Interviewer: The target is an immunoglobulin-like domain-containing protein from Listeria seeligeri, and the sequence may be a single domain of it: MTTGTVLLDNRVATKLTANIYNLASDQTVSRQAGTDIACVKIYVNGELKRQTNVVDGAYGIYAKDVTTKVSDEVVIVGYSSQGYECNCVIVPVSNEV
The starting binder is an antibody Fv, heavy chain (H:) then light chain (L:): VH: EVQLVESGGGLVQPGGSLRLSCAASGFDFDDSYMHWVRQAPGKGLEWVAYIIPEYDLTDYADSVKGRFTISADTSKNTAYLQMNSLRAEDTAVYYCSRTPLYLDWDESDIYWGQGTLVTVSS VL: DIQMTQSPSSLSASVGDRVTITCRASQAIHKLFAWYQQKPGKAPKLLIYAADKLESGVPSRFSGSGSGTDFTLTISSLQPEDFATYYCQSPYSRGTFGQGTKVEIK

This is the structural model for those sequences.
């Protein structure tokens, strides 16, 4: 590669996605994180609750103990290896059987 | 090009009903928050409800819970707001708005319609 | 629920003035934050998204800053077309708005 330089498309390198969290059936927020994202943190109602590393473009962060109401404001924030916030995603919370 | 076109506004008596429509094009309707936002005459903006069409996942402002129902028809790329038991304080311009489910910081992907007026008056 | 407290509620300014409007979220919202301009009879116009990113077509005299809970919109040199009402919003999920700031001619 050329250039390998390769400048990856920012949309791919900083991509961050999350499942919709169903209080009735889910235990983990998980999905994909782009190549610039080294770790993710979960914030609930503005407070940091937990973090985990990204492995092979994916993450999974346990959430059953930190979000309990559909009204909770849940955000996953992705950080680079140098500690910069790369992206974030809101996690909608549902409670459906 | 993106379009959001609201329709269905009008004059209605207290206790009446109206159904608003927001016809959308130019973006992925299923992977969206589709919002209704209203503005009473001379007042600020108030978020009313959203739907995520792919999951039929909804939420409402406390002021409209139990009276308003948001829905979507993905085959028509259209969101709806069914407004029942209307009150004078529901008088407002109602805007349809879209925000993306997944964020791409190179583009906002935030879109607004031009609004439709609902007047609740005897 | 996130509450957005916008300040001031109104201000008077002259063409050429530097104008600063602030907004505080009741809890951390990171960069999930936007500023809008609205003129009477028109839909809100997005100015700033992701707290500090300028929307396409918006003049560079507009800028945003902040992350977490405290956010600022700055107009570096006010122009005649900038007399309007400005709103802050966390635009994702429940979409909460500030109360608005009316910028008027002094």
């Amino acid at each position: 590669m050329t250039t390998g330089t390769v400048l990856l498309d920012n949309r791919v390198a900083t991509k961050l996605t999350a499942n919709i969290y169903n209080l009735a059936s889910d235990q983990t927020v998980s999905r994909q994180a782009g190549t610039d994202i080294a770790c993710v943190k979960i914030y609930v109602n503005g407070e940091l609750k937990r973090q985990t590393n990204v492995v092979d473009g994916a993450y999974g962060i346990y959430a059953k103990d930190v979000t309990t109401k559909v009204s909770d404001e849940v955000v996953i924030v992705g950080y680079s290896s140098q500690g910069y916030e790369c992206n974030c995603v809101i996690v909608p919370v549902s409670n459906e059987v | 090009e993106v379009q959001l076109v609201e329709s269905g506004g009008g004059l209605v008596q207290p206790g009446g009903s109206l159904r608003l429509s927001c016809a959308a094009s130019g973006f992925d309707f299923d992977d969206s928050y589709m919002h209704w936002v209203r503005q009473a005459p001379g007042k600020g903006l108030e978020w009313v409800a959203y739907i995520i069409p792919e999951y039929d996942l909804t939420d409402y402002a406390d002021s409209v819970k139990g009276r308003f129902t948001i829905s979507a028809d993905t085959s028509k790329n259209t969101a709806y707001l069914q407004m029942n038991s209307l009150r004078a304080e529901d008088t407002a311009v109602y805007y349809c708005s879209r925000t993306p489910l997944y964020l791409d910081w190179d583009e906002s992907d935030i879109y607004w319609g031009q609004g439709t007026l609902v007047t609740v008056s005897s | 629920d996130i509450q957005m407290t916008q300040s001031p509620s109104s201000l008077s300014a002259s063409v050429g003035d530097r104008v600063t409007i602030t907004c505080r979220a009741s809890q951390a919202i990171h960069k999930l934050f936007a500023w809008y301009q609205q003129k009477p009879g028109k839909a809100p116009k997005l100015l700033i998204y992701a707290a500090d990113k300028l929307e396409s077509g918006v003049p560079s005299r507009f800028s945003g800053s902040g992350s977490g809970t405290d956010f600022t919109l700055t107009i570096s040199s006010l122009q005649p077309e900038d007399f309007a009402t400005y709103y802050c919003q966390s635009p994702y999920s429940r979409g909460t708005f500030g109360q608005g700031t009316k910028v008027e001619i002094k």
How does it sit?

Designer: Residues are numbered sequentially along each chain. In the model, the heavy chain's second loop lays H:Ile52, H:Tyr55 and H:Leu57 over target Ile20, Pro92 and Ser94. Its third loop puts H:Tyr102 on target Thr17 and Arg31, H:Asp104 in a salt bridge with target Arg11, and H:Trp105 on target Asn87. On the light chain, L:His30 and L:Leu32 cover a strand surface including target Tyr43, Val75, Val77 and Ile90. All of this, and every effect we discuss, is likely but unverified: it is computed from a structural model, not measured.

Interviewer: What does L:histidine 30 to proline do to the binder's predicted affinity?

Designer: It lowers it sharply, by prediction, so the starting design remains the running best. L:His30 packs on target Tyr43, Val75 and Val77. With proline, the modelled position is too uncertain to read contacts from. Proline's rigid ring may suit this loop poorly, but that is an inference.

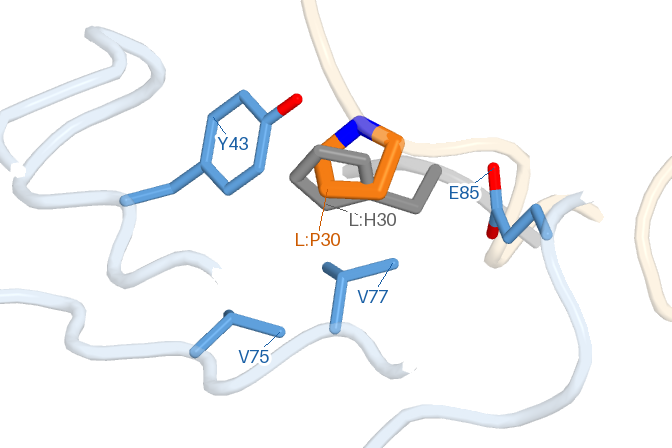
L:histidine 30 to proline, with the old side chain gray, the new one orange, and target Tyr43, Val75, Val77 and Glu85 blue. Only one of the repeated predictions is pictured each time, with dashes for its possible hydrogen bonds; only those that persist from model to model count as bonds in the text.

Interviewer: Next, three swaps together: H:aspartate 104 to threonine, L:histidine 30 to tyrosine and L:arginine 94 to threonine. Is this variant a predicted improvement over the running best?

Designer: No, it's a predicted step backward, and it is set aside. L:Tyr30 keeps its predecessor's packing and adds hydrogen bonds to target Glu73, through its backbone, and Glu85. But H:Thr104 gives up the salt bridge with target Arg11, since threonine carries no charge. L:Arg94 made little contact to begin with. The whole pose also shifts, so the loss can't be pinned on one swap.

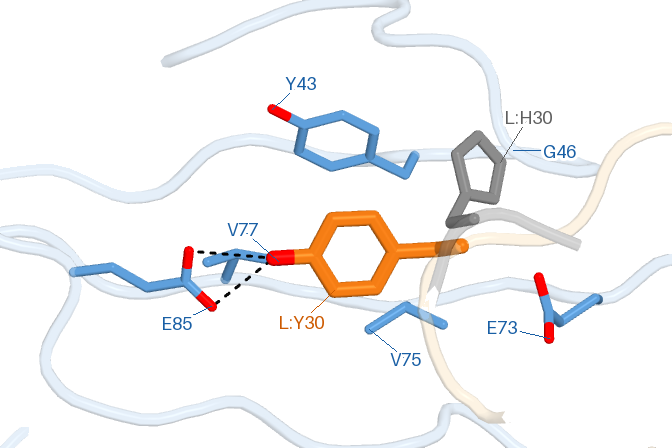
L:histidine 30 to tyrosine, the old binder laid onto the new pose, near target Tyr43, Gly46, Glu73, Val75, Val77 and Glu85.

Interviewer: What's the predicted binding verdict on H:tyrosine 55 to leucine?

Designer: Unfavorable: weaker binding is expected, and the running best stands. Both side chains pack on target Ile20, but leucine lacks tyrosine's broad aromatic ring, which may matter here. Nearby, H:Leu57 also lets go of Ile20, and L:Gln27 loses its packing on target Asn45.

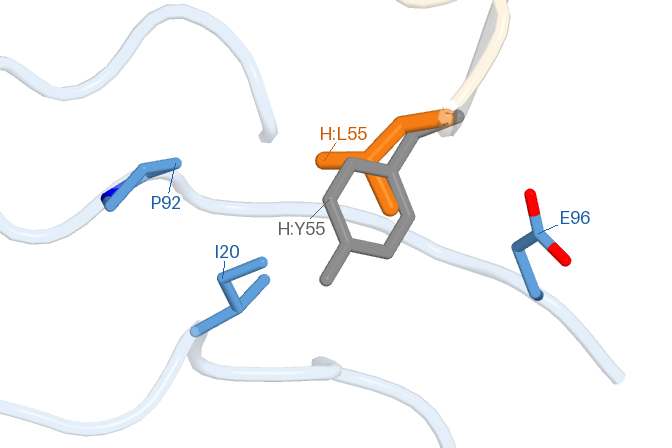
H:tyrosine 55 to leucine, the old binder laid onto the new pose, near target Ile20, Pro92 and Glu96.

Interviewer: Does H:aspartate 104 to tryptophan hurt or help predicted binding?

Designer: It helps, by prediction, and becomes the running best. The aspartate's salt bridge with target Arg11 goes, but the tryptophan packs on both Arg11 and Lys15, and H:Asp106 forms a salt bridge with Arg11 instead. A plausible reading is that the large ring adds contact while the arginine's charge is still answered.

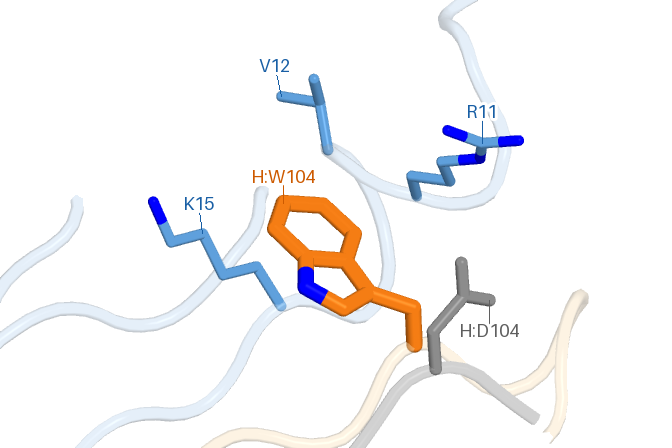
H:aspartate 104 to tryptophan, near target Arg11, Val12 and Lys15.

Interviewer: What does L:leucine 32 to aspartate do to predicted affinity?

Designer: It lowers it by a wide margin, in the model's estimate, so the running best keeps its leucine. L:Leu32 packs on target Val75, Cys88 and Ile90. The aspartate holds only Ile90 and brings its negative charge close to target Glu73, also negative. Charge on a greasy patch beside a like charge is the likely problem.

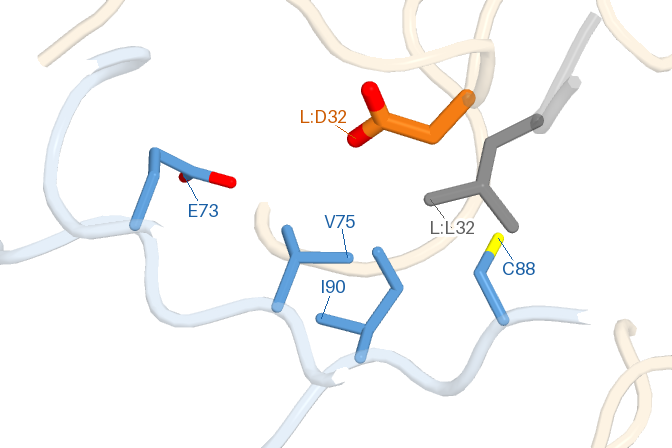
L:leucine 32 to aspartate, near target Glu73, Val75, Cys88 and Ile90.

Interviewer: Now H:leucine 103 to proline, H:tryptophan 104 to threonine and L:tyrosine 92 to threonine. Is that variant a predicted improvement over the running best?

Designer: Yes, a predicted improvement, and all three swaps carry forward. H:Pro103 keeps the backbone hydrogen bond to target Asn87. H:Thr104 drops Arg11 but packs on Lys15, and its backbone hydrogen-bonds to target Thr14. L:Thr92 mostly gives up tyrosine's packing on Ile90, while H:Trp105 gains target Glu85. Which swap deserves the credit is unresolved.

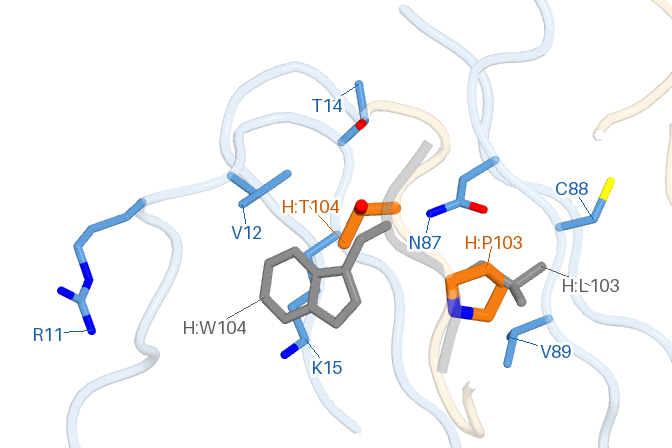
H:leucine 103 to proline and H:tryptophan 104 to threonine, near target Arg11, Val12, Thr14, Lys15, Asn87, Cys88 and Val89.

Interviewer: What's the predicted verdict on L:glycine 95 to tryptophan?

Designer: Indifferent: no real change is predicted, and the running best keeps glycine. Neither residue makes steady contact with the target, so even a large side chain has little to act on.

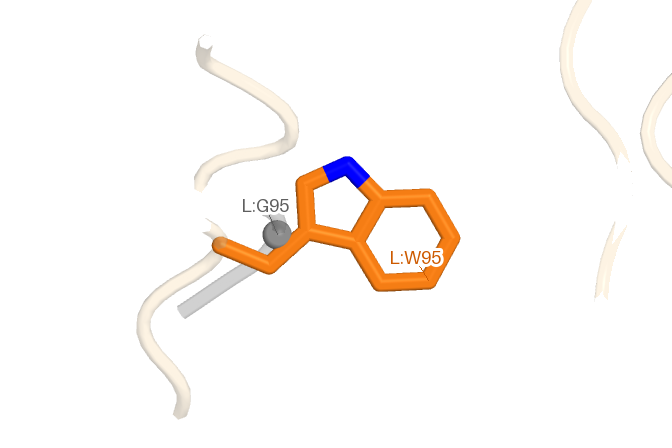
L:glycine 95 to tryptophan, with no target residue close enough to be drawn.

Interviewer: And H:aspartate 106 to serine, L:glutamine 27 to histidine and L:serine 93 to isoleucine together: do they hurt or help?

Designer: Neither, by prediction, so none is kept. H:Ser106 packs on target Arg11, L:His27 holds Asn45 and adds Gly46, and L:Ile93 packs more firmly on Glu73 and Ile90. The contacts look fuller, yet they don't explain why the prediction stays level.

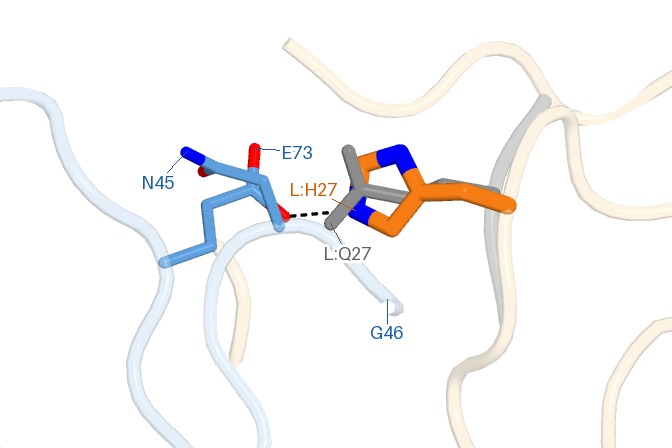
L:glutamine 27 to histidine, near target Asn45, Gly46 and Glu73.

Interviewer: What do H:leucine 101 to phenylalanine, H:tyrosine 102 to leucine and L:threonine 92 to serine do to predicted affinity?

Designer: Together they lower it heavily, by prediction, and the running best is unchanged. H:Phe101 gains packing on target Ile20 and Pro92, and L:Ser92 behaves much like threonine. H:Leu102 keeps Thr17 but loses the hydrogen bonds to Arg31 and the backbone of Ala18, which leucine's nonpolar side chain cannot make. That may be costly, though the swaps aren't separated.

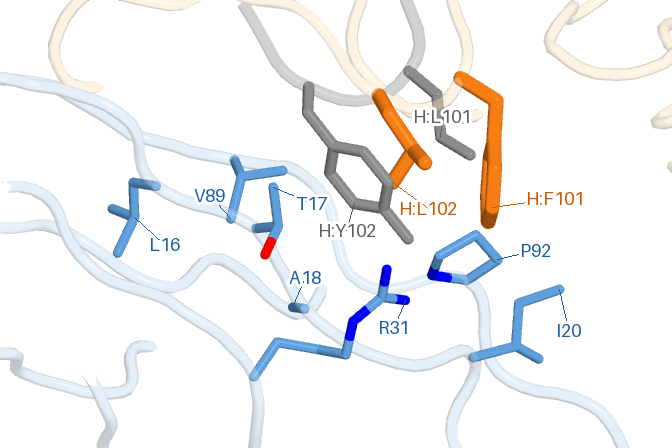
H:leucine 101 to phenylalanine and H:tyrosine 102 to leucine, near target Leu16, Thr17, Ala18, Ile20, Arg31, Val89 and Pro92.

Interviewer: Is H:isoleucine 52 to histidine a predicted improvement over the running best?

Designer: No, it's a large predicted step backward, and isoleucine stays. H:Ile52 packs on target Pro92; the histidine leaves it for Ile20. H:Trp105 also loses its hold on Glu85 and Cys86. A polar ring is probably a poorer partner for proline than a greasy side chain.

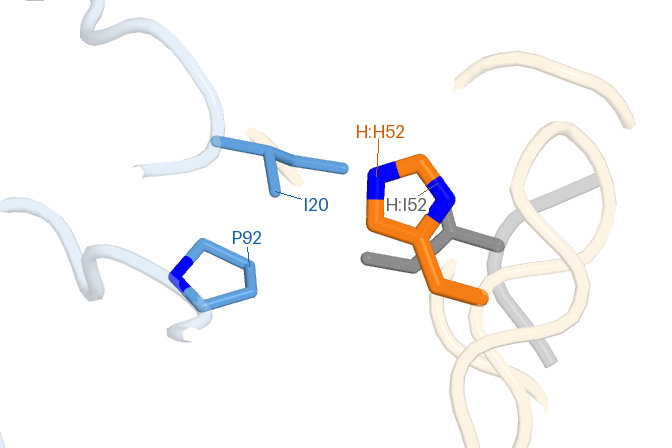
H:isoleucine 52 to histidine, near target Ile20 and Pro92.

Interviewer: What's the predicted verdict on L:proline 91 to leucine?

Designer: Favorable: stronger binding is predicted, and leucine 91 joins the running best. Its own contact explains little, since both residues only graze target Ile90. Elsewhere, H:Pro103 packs on Val89, L:Ser67 hydrogen-bonds to Glu85 and L:Thr92 packs on Glu73, while H:Tyr102 loses its bond to the backbone of Ala18. Any benefit may therefore be indirect.

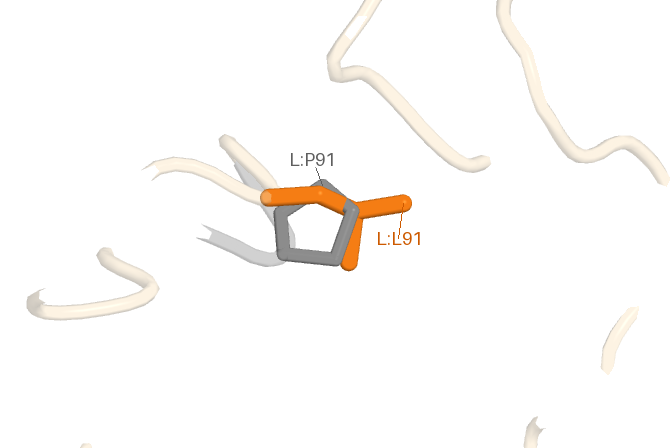
L:proline 91 to leucine, with no target residue close enough to be drawn.

Interviewer: Does H:leucine 57 to glycine hurt or help predicted binding?

Designer: It hurts, by prediction, and is dropped. H:Leu57 packs on target Pro92. Glycine has no side chain to do that, and steady contact disappears, which is the likely reason.

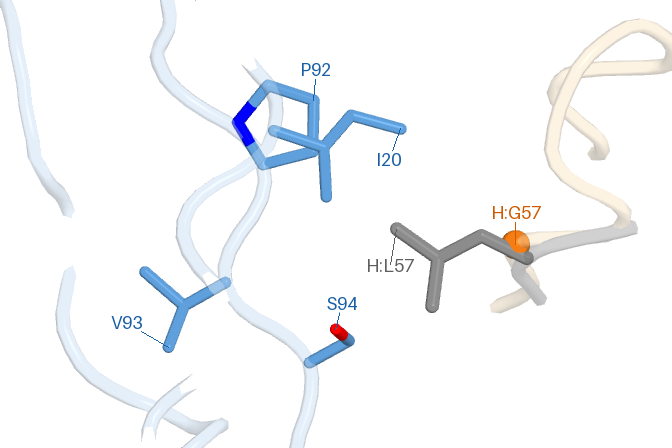
H:leucine 57 to glycine, near target Ile20, Pro92, Val93 and Ser94.

Interviewer: What do H:tyrosine 102 to phenylalanine, H:proline 103 to leucine and L:leucine 32 to arginine do to predicted affinity?

Designer: They lower it severely, by prediction, so the running best holds. H:Phe102 packs on Thr17 and Val89 but has no hydroxyl to bond Arg31. H:Leu103 keeps its backbone bond to Asn87 but loses Val89. L:Arg32 bonds to the backbone of Cys88 yet gives up Val75. Putting charge on that nonpolar patch may hurt, but the shares can't be divided.

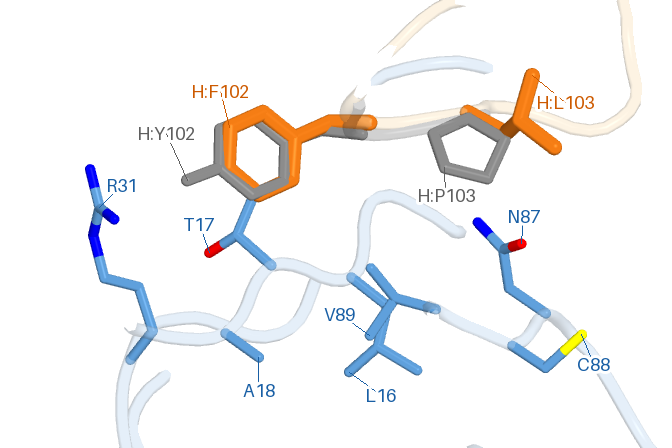
H:tyrosine 102 to phenylalanine and H:proline 103 to leucine, near target Leu16, Thr17, Ala18, Arg31, Asn87, Cys88 and Val89.

Interviewer: Is L:serine 93 to proline a predicted improvement over the running best?

Designer: No, a predicted step backward; serine stays. L:Ser93 hydrogen-bonds to target Glu73 through both backbone and side chain. Proline loses both and packs on Ile90 instead. Losing polar partners for an acidic residue is the probable cost.

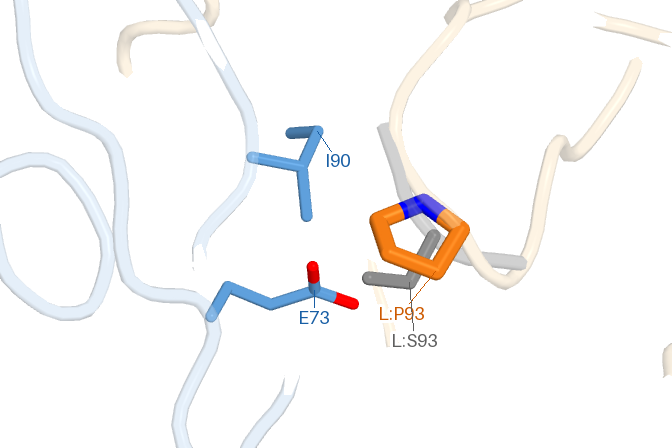
L:serine 93 to proline, near target Glu73 and Ile90.

Interviewer: What's the predicted verdict on H:tryptophan 105 to leucine?

Designer: Indifferent: predicted binding is about level, so the running best keeps tryptophan. The tryptophan packs on target Glu85, Cys86, Asn87 and Cys88, the leucine on Asn87 alone. The contacts would suggest a loss, and they don't explain its absence.

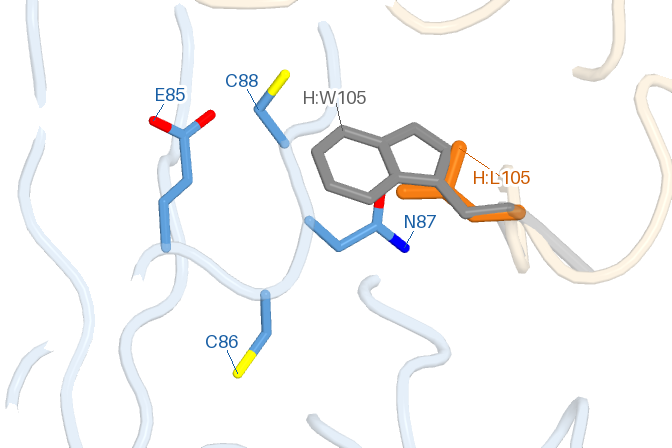
H:tryptophan 105 to leucine, near target Glu85, Cys86, Asn87 and Cys88.

Interviewer: Do H:tyrosine 55 to phenylalanine, H:proline 103 to tryptophan and L:glutamine 27 to threonine hurt or help?

Designer: As a set they hurt, by prediction, and none is kept. H:Phe55 still packs on Ile20 and L:Thr27 on Asn45. H:Trp103 keeps the backbone bond to Asn87 but loses Val89, and H:Thr104 loses its backbone bond to Thr14. The bulky tryptophan may disturb the loop, though no swap is isolated.

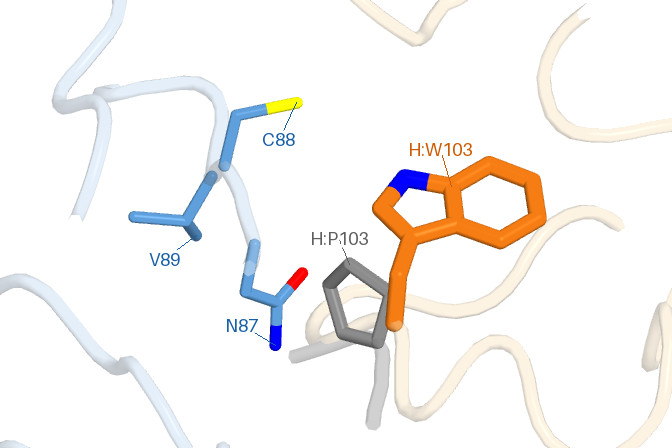
H:proline 103 to tryptophan, near target Asn87, Cys88 and Val89.

Interviewer: And H:leucine 57 to tryptophan, H:tyrosine 102 to phenylalanine and L:threonine 92 to leucine: what happens to predicted affinity?

Designer: It falls, by prediction, and the running best is untouched. H:Trp57 reaches Ile20, Val70, Val93 and Ser94 but leaves Pro92. H:Phe102 again lacks the bond to Arg31, and L:Leu92 still packs on Glu73. Losing that polar bond may contribute, but the swaps remain entangled.

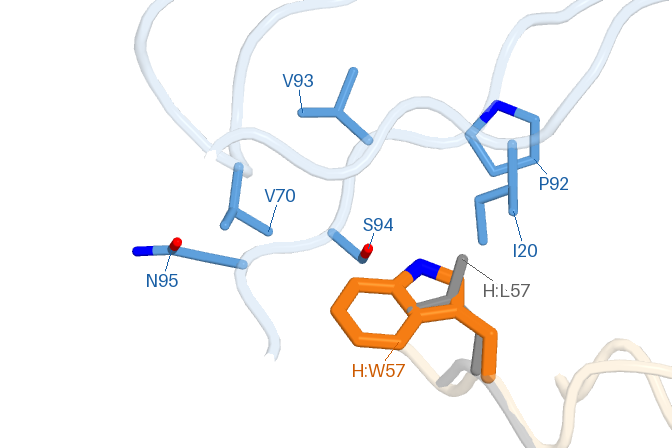
H:leucine 57 to tryptophan, near target Ile20, Val70, Pro92, Val93, Ser94 and Asn95.

Interviewer: So where does the design end up?

Designer: The overall best is the starting antibody with H:Pro103, H:Thr104, L:Leu91 and L:Thr92. It is predicted to bind far better than the start, with a confidently modelled interface: VH: EVQLVESGGGLVQPGGSLRLSCAASGFDFDDSYMHWVRQAPGKGLEWVAYIIPEYDLTDYADSVKGRFTISADTSKNTAYLQMNSLRAEDTAVYYCSRTPLYPTWDESDIYWGQGTLVTVSS VL: DIQMTQSPSSLSASVGDRVTITCRASQAIHKLFAWYQQKPGKAPKLLIYAADKLESGVPSRFSGSGSGTDFTLTISSLQPEDFATYYCQSLTSRGTFGQGTKVEIK

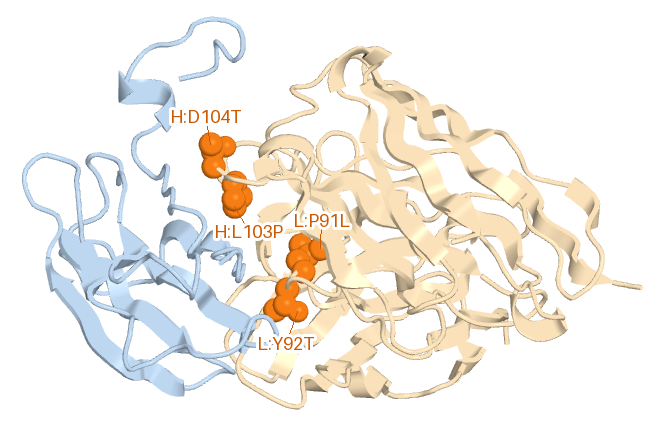
The whole final complex, target pale blue and binder pale orange, with the side chains that differ from the start as orange spheres.

Interviewer: What does this target want from a binder?

Designer: The predictions favor greasy side chains where the target is greasy: isoleucine at H:52 and leucine at H:57 against Pro92, and leucine at L:32 over Val75, Cys88 and Ile90. Avoid charge at L:32; aspartate alone fares very badly, and arginine sits in a losing set. At H:55, tyrosine on Ile20 is favored over leucine.

Polar groups matter at the edges. Serine at L:93 suits Glu73 better than proline does, though isoleucine in a mixed set comes out level. Tyrosine at H:102 pairs with Thr17 and Arg31; every set that replaces it loses, but never in isolation. At L:30, keep histidine over Tyr43, Val75 and Val77, and avoid proline.

In the heavy chain's third loop, tryptophan at H:104 beats aspartate, and threonine then arrives in a winning set with H:Pro103, so their separate merits stay open. H:105 tolerates leucine, and L:95, away from the target, tolerates tryptophan. Leucine at L:91 is favored for reasons its own contacts don't show.